Designing a minibinder against a hemerythrin-like domain-containing protein from Alcaligenaceae

Target sequence: MEHQQSVQPDSAHWKQAPVAELVDFIVNRFHSGHREQLPELIRDARRVEYVHAGQPRCPVGLTEALEDFYQELESHMTKEERVLFPLLVVGRERDARMPISVMRFEHAYHADSLKAIQDLTGGVEPPAHACATWRRLYTNLQRFSQELGRHIQLENEVLFFNASQEAEGAHDA

Starting binder sequence: SIREGSRRIVEDFDKEDVEKLPPEVKRALAEMVKAAAEPAQNFLDRLPPDAPEEVKEEAKANLSRIRSVLKELAVIAAQ

Computed backbone of the complex, before any changes:
Amino acid sequence: MEHQQSVQPDSAHWKQAPVAELVDFIVNRFHSGHREQLPELIRDARRVEYVHAGQPRCPVGLTEALEDFYQELESHMTKEERVLFPLLVVGRERDARMPISVMRFEHAYHADSLKAIQDLTGGVEPPAHACATWRRLYTNLQRFSQELGRHIQLENEVLFFNASQEAEGAHDA
Amino acid sequence: SIREGSRRIVEDFDKEDVEKLPPEVKRALAEMVKAAAEPAQNFLDRLPPDAPEEVKEEAKANLSRIRSVLKELAVIAAQ
Repeated sequence: MEHQQSVQPDSAHWKQAPVAELVDFIVNRFHSGHREQLPELIRDARRVEYVHAGQPRCPVGLTEALEDFYQELESHMTKEERVLFPLLVVGRERDARMPISVMRFEHAYHADSLKAIQDLTGGVEPPAHACATWRRLYTNLQRFSQELGRHIQLENEVLFFNASQEAEGAHDA
Repeated sequence: SIREGSRRIVEDFDKEDVEKLPPEVKRALAEMVKAAAEPAQNFLDRLPPDAPEEVKEEAKANLSRIRSVLKELAVIAAQ
């Protein structure tokens, strides 16, 4: 029987993996993915708001909310890639304490932003009269939200948690 | 939550530890904290006029906490 069957592969694997491998996975799996997803979401949202202006349940404000979110998420990912992740890869966990706290704060802000988007879209539920573009937008928005949740969870509960444990261990020694 | 995250930034700030950081890390940290002030400001600015008063006050407190840490970082970075 494979080890993976008796232990949750994503969580157990990454808790034991080298930091460099986990960082590479996050960047390639999530950061790159979000950079591809958000421009498409914004384009579809703009079309839906324009075409369905004045119609019931039109997600008024969604394009602007997504544009703001993308700017903030891009800034967030850049700070991780240029400052935080290099510190973690070279084992400078004590130097990373405050950067980690700031990134955790931004994760909470991103979660609030996603909730605002869910409110704008009625829980990401397309109305009966929604066109194909509108339905695709909400399907893809739901996927993005799920991927971002996994991304944040992996960072908070594995990457940042392990780094904080290492920083405290070094102090005690 | 934004409330918990703001408190954590303040609680994790240790002036003596920050003073020991390399100058490039101090500068990067100051920029990261400054950037975090914008989401906190945006959260406050987006609250509906009828939002509960305790939510409005917590958002203002969160912003004030982050700006206080930034002010101290600016002093440390200038040394």

Every structure here is computed, and every statement about binding rests on a prediction for the interface rather than a measurement.

What happens when the starting design, our first template, takes D12→T/R46→F in helices 1 and 2? The pair is predicted to impair binding. T12 keeps the aspartate's hydrogen bond to target S101 and adds packing against M98, but F46 gives up the arginine's salt bridge with target E72 and finds no stable partner. The lost charge pair is a plausible cause, though the two substitutions are not tested apart.

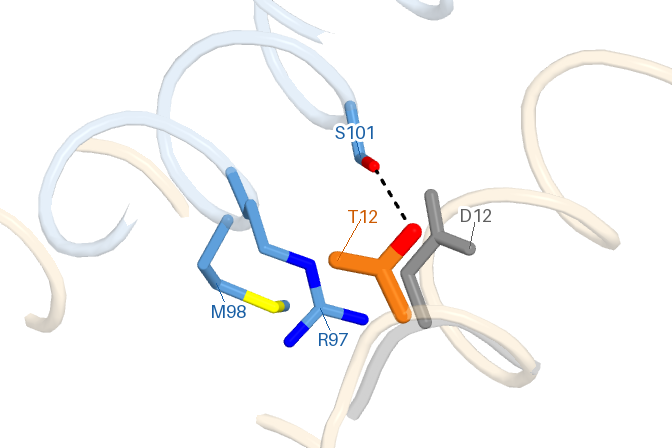
D12→T beside target R97, M98 and S101, with the old side chain in gray, the new one in orange and the target's residues in blue. Dashes in these pictures mark polar contacts in a single prediction; some don't hold up in repeat predictions, and the text doesn't count them.

How does G5→V in helix 1 fare? Predicted affinity is lower. The glycine only grazes target F105, and with valine the binder can no longer be placed reliably on the target. There may be little room for a side chain here.

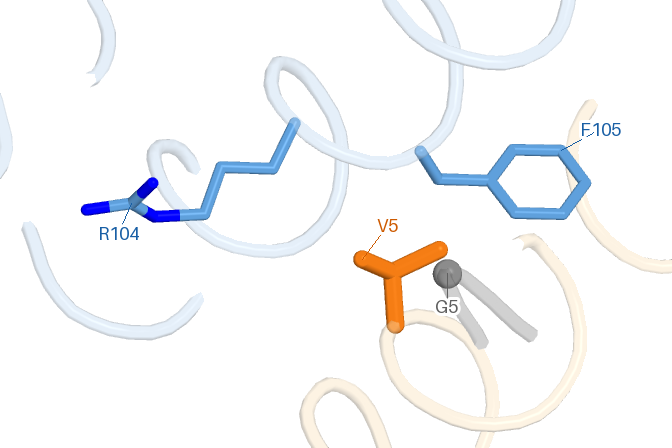
G5→V near target R104 and F105.

What does V25→L do in helix 2? The modelled interface improves greatly, and this candidate becomes the template. Valine hardly reaches target L87, R92 and D95, whereas leucine packs against L87 and D95. Its extra carbon probably lets it cover a surface that valine falls short of. Elsewhere, the salt bridge to target R97 passes from binder D17 to D12, and binder R8 no longer sits close to the like-charged target R104.

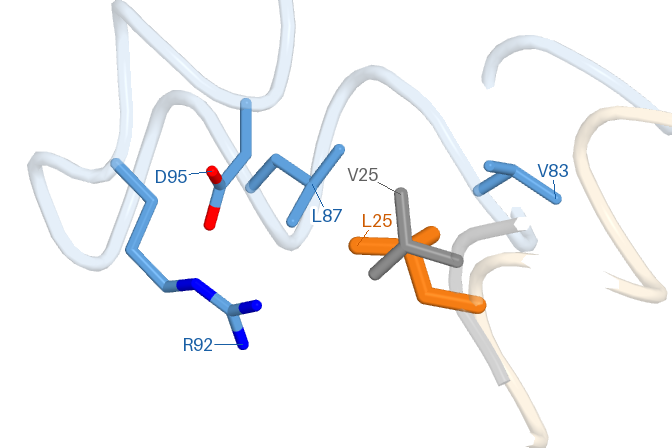
V25→L among target V83, L87, R92 and D95.

And F13→I, in helix 1? It is predicted to impair binding severely. The phenylalanine rests against target M98, while the isoleucine candidate has no dependable bound arrangement. Both residues are hydrophobic, so the ring's size and flat shape seem to matter, as aromatic rings often pair well with methionine.

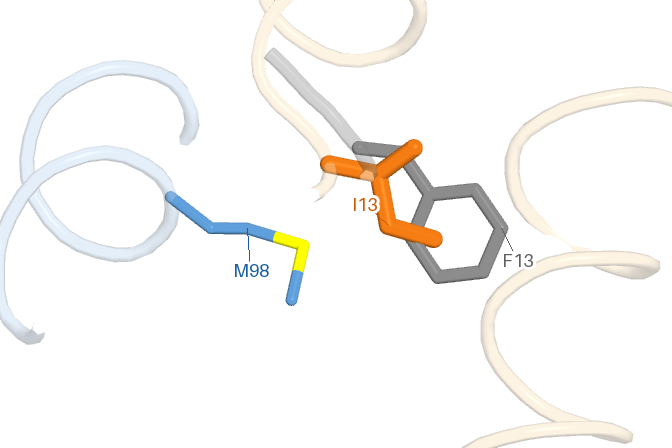
F13→I next to target M98.

What follows from N62→L in helix 3? Predicted affinity is much lower. Asparagine just brushes target Y109, and leucine makes no lasting contact. Binder A40 also loses its packing on Y109, as does A36 on target E106. The local contact hardly explains so large a drop, which may be indirect.

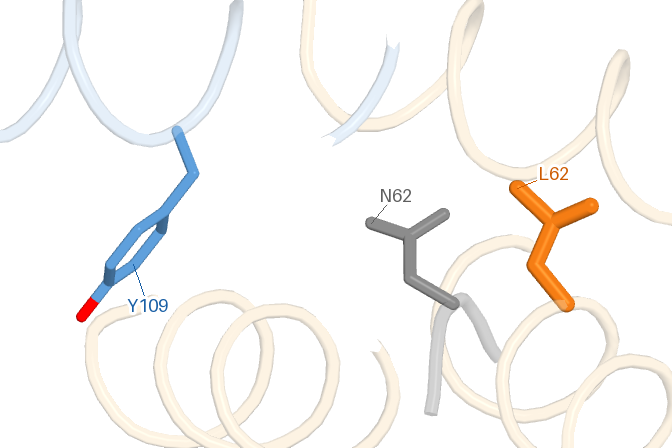
N62→L near target Y109.

How does the template respond to S6→L/M32→S, in helices 1 and 2? The modelled interface deteriorates sharply. L6 lies against target F105, as serine did. M32 had spanned target K79, V83, P99 and M103, and S32 trades that broad packing for hydrogen bonds to K79 and E106. The binder shifts, separating its L25 from target L87 and its A28 from V83. Polar bonds may be a poor exchange for methionine's buried surface, but position 6 could also be responsible.

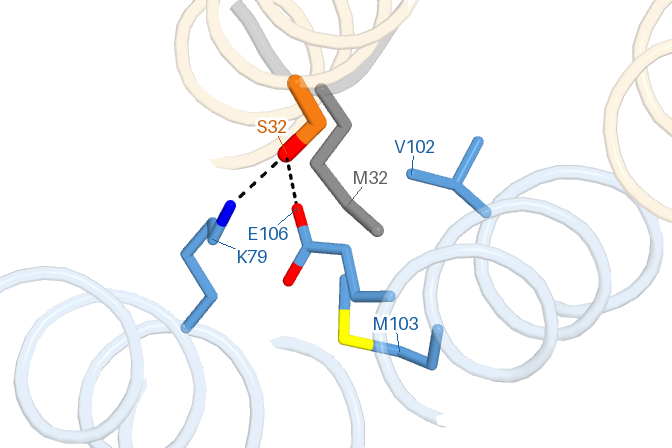
M32→S with target K79, V102, M103 and E106, the old binder laid onto the new pose.

What about G5→L in helix 1? Predicted affinity is far lower. As with valine, the glycine's faint contact with target F105 gives way to a complex that cannot be modelled with confidence. Both results suggest that this spot needs to stay small.

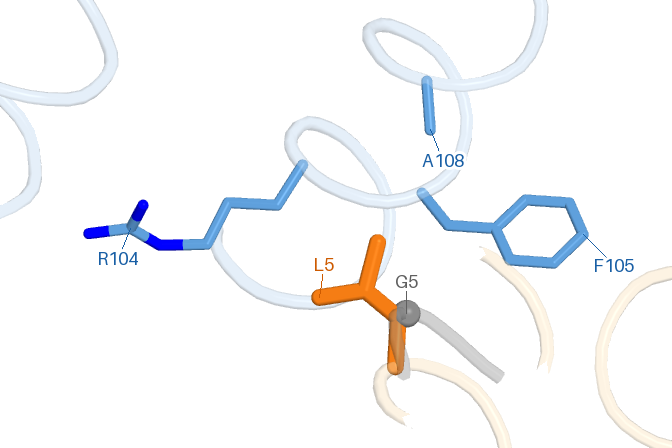
G5→L near target R104, F105 and A108.

Where does L25→A/V33→I in helix 2 lead? It is predicted to impair binding heavily. Alanine gives up the leucine's packing on target L87 and D95 and only skims V83. I33 sits more firmly on target M98 and V102 than valine did, yet helix 1 loses packing on target S101 and A108. Shortening residue 25 is the likely culprit, given valine's showing there, although I33 is not tested alone.

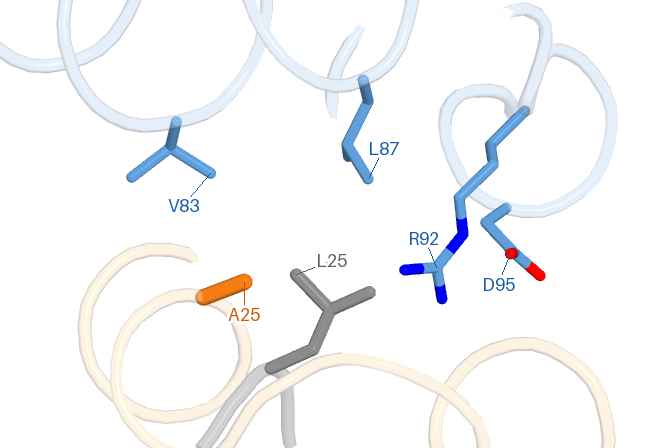
L25→A among target V83, L87, R92 and D95.

What does L21→Y change, in the loop before helix 2? Predicted affinity is about the same, and the template keeps its leucine. Tyrosine lies against target D95 just as leucine does, while binder L25 slips off target L87. This loop position appears to accept a ring without profiting from it.

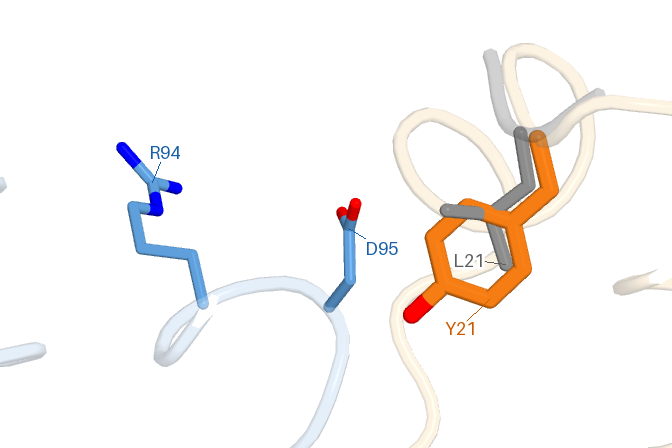
L21→Y beside target R94 and D95.

How does A36→F in helix 2 turn out? The modelled interface deteriorates greatly. Alanine fits against target F105 and E106, whereas phenylalanine keeps only F105 and the binder moves. Binder I2 leaves target A108 and Y109, and binder S6 leaves F105. The ring probably acts as a wedge where the helices need to lie close.

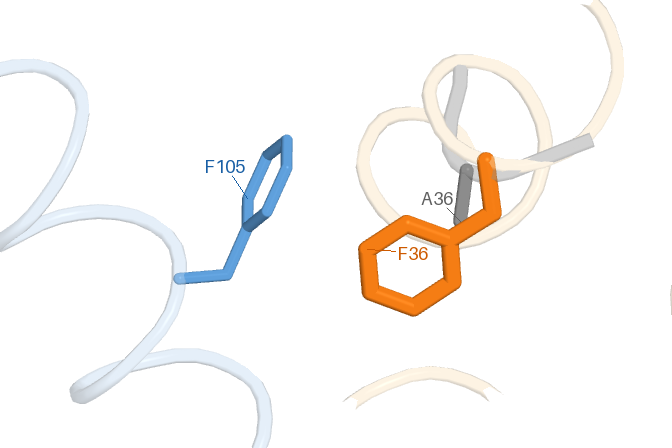
A36→F beside target F105, the old binder laid onto the new pose.

What comes of R8→L/A35→G, in helices 1 and 2? Predicted affinity is lower. Residue 8 barely meets target S101 in either form. A35 had packed against target K79, but glycine only grazes K79 and E106, and binder R46 loses a salt bridge with target D68. Glycine offers less surface and tends to loosen helices, which may explain the decline, though L8 could contribute.

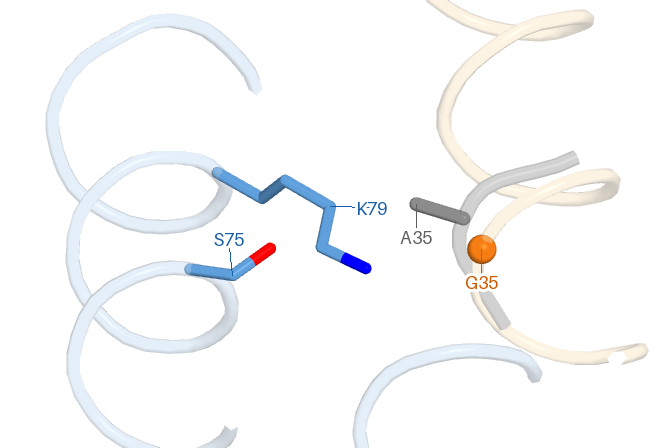
A35→G near target S75 and K79.

And S6→N/D12→F, both in helix 1? The pair is predicted to impair binding severely. In the template, S6 rests on target F105, while D12 makes a salt bridge with target R97 and a hydrogen bond with S101. Phenylalanine can make neither bond, and asparagine needs more space than serine. With no trustworthy pose for this candidate, their effects cannot be separated.

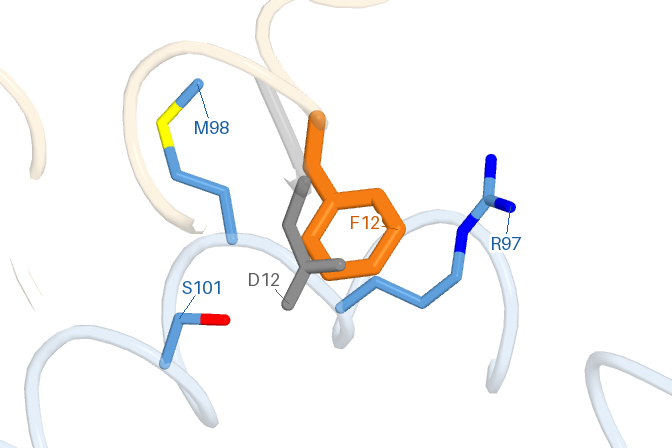
D12→F near target R97, M98 and S101.

What is the effect of E16→T/A35→D, in the loop after helix 1 and in helix 2? The modelled interface improves, and both substitutions pass into the template. E16 had no steady partner, whereas threonine lightly touches target R97 and M98. D35 turns alanine's simple packing against target K79 into a salt bridge. Matching the lysine's charge is an appealing explanation, but the gain belongs to the pair, and it comes despite lost salt bridges from binder D12 to target R97 and from binder D17 to target R94.

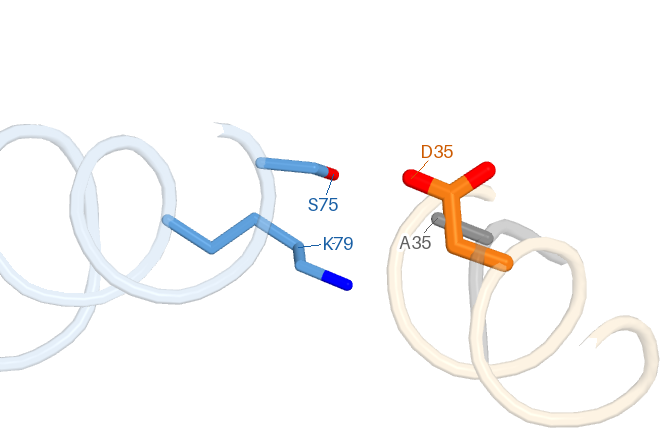
A35→D near target S75 and K79.

How does L25→Q in helix 2 compare? Predicted affinity is much lower. Glutamine loses the packing on target L87 and D95 and only brushes L87 and R92. It is long enough to stand in for leucine, so the site seems to need nonpolar character as well as reach.

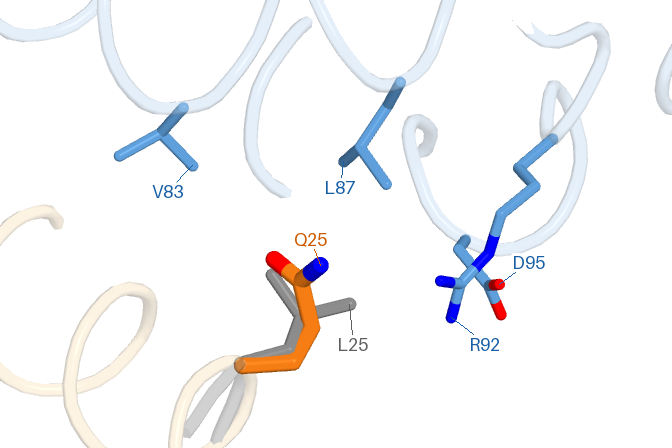
L25→Q among target V83, L87, R92 and D95.

What happens with L25→K/A28→V in the same helix? The modelled interface deteriorates sharply. Lysine replaces the packing on target L87 and D95 with a positive charge near target R92, and binder L21 loses contact with D95. V28 lies on target V83, as alanine did. Lost packing and repulsion at residue 25 would fit the other results there, although the valine's share is unknown.

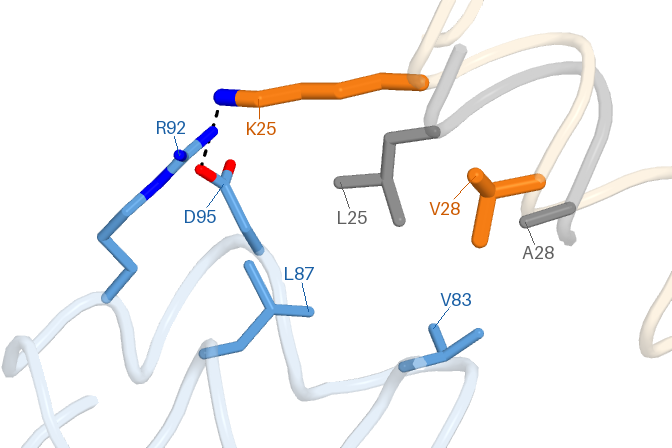
L25→K/A28→V with target V83, L87, R92 and D95.

What does S6→F do in helix 1? It is predicted to impair binding greatly. The ring packs against target F105, as serine did, and binder I2 gains a contact with target D112. However, binder I66 loses F105, and binder A40 and F43 lose target Y109. Bulk here probably displaces its neighbours, in keeping with the declines of the candidates carrying L6 and N6.

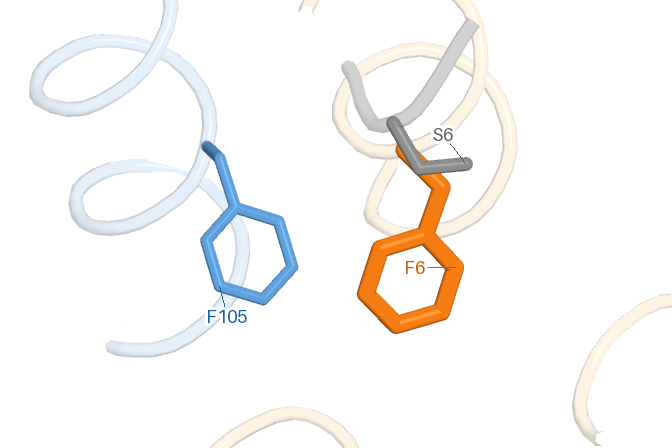
S6→F beside target F105.

How does P39→Q in helix 2 fare? Predicted affinity is higher, and the substitution joins the template. Proline packs against target Y109, and glutamine keeps that contact while reaching target E72. Binder M32 also gains target V102, though binder A40 loses Y109. The longer polar side chain may suit this partly charged surface, and replacing proline restores a backbone NH that could steady the helix.

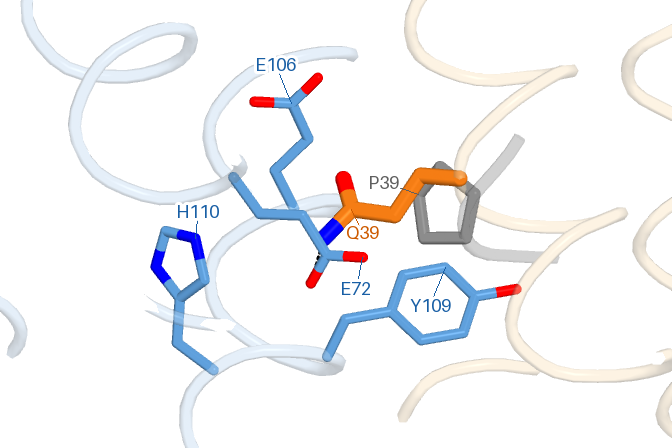
P39→Q among target E72, E106, Y109 and H110.

And L29→S, also in helix 2? The modelled interface is essentially unchanged in quality, so the template stays. Leucine packs against target M98 and P99, which serine scarcely touches, and binder T16 loses its contact with M98. The contacts do not explain this tolerance, a reminder that packing seen in a model need not be essential.

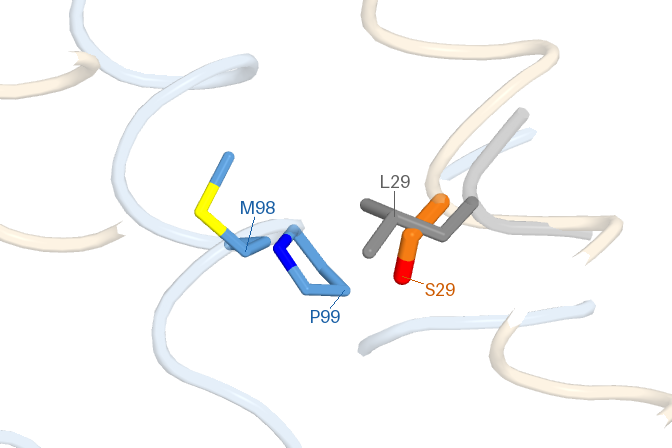
L29→S beside target M98 and P99.

The best design overall carries E16→T/V25→L/A35→D/P39→Q. Its predicted affinity is far higher than that of the starting design, and its interface is modelled with confidence.

Final binder sequence: SIREGSRRIVEDFDKTDVEKLPPELKRALAEMVKDAAEQAQNFLDRLPPDAPEEVKEEAKANLSRIRSVLKELAVIAAQ

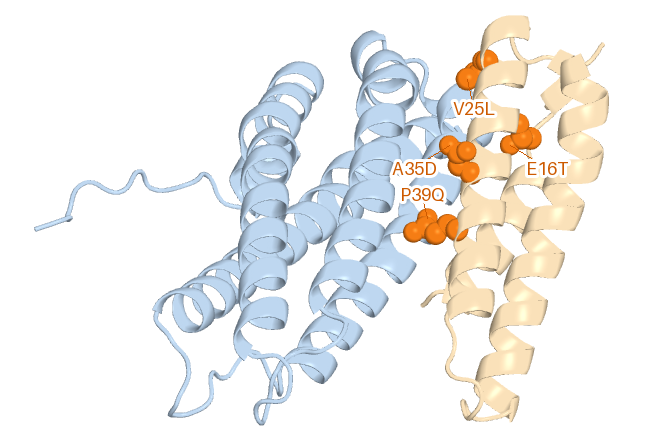
The whole final complex, with the target in pale blue, the binder in pale orange and the side chains that differ from the start as orange spheres.

What, then, does this target want from a binder? The predictions favor well-fitted hydrophobic side chains, most clearly leucine at binder position 25 against target L87 and D95, and phenylalanine at 13 against target M98. Binder M32, spread over target K79, V83, P99, V102 and M103, also looks worth keeping, though it is only replaced as part of a pair. Around target F105, they favor small residues at binder positions 5, 6 and 36, alongside the packing of binder I9 and I66.

At the polar parts of the surface, the predictions favor glutamine at binder position 39, between target E72 and Y109, and aspartate at 35, facing target K79, together with threonine at 16. Paired substitutions give more tentative support to keeping binder R46 opposite target D68 and E72, and binder D12 beside target R97 and S101. Binder positions 21 and 29 each tolerate the alternative tried. The changes to avoid are added bulk near target F105, a short, polar or positive residue at binder position 25, isoleucine in place of the ring at 13, and leucine at 62.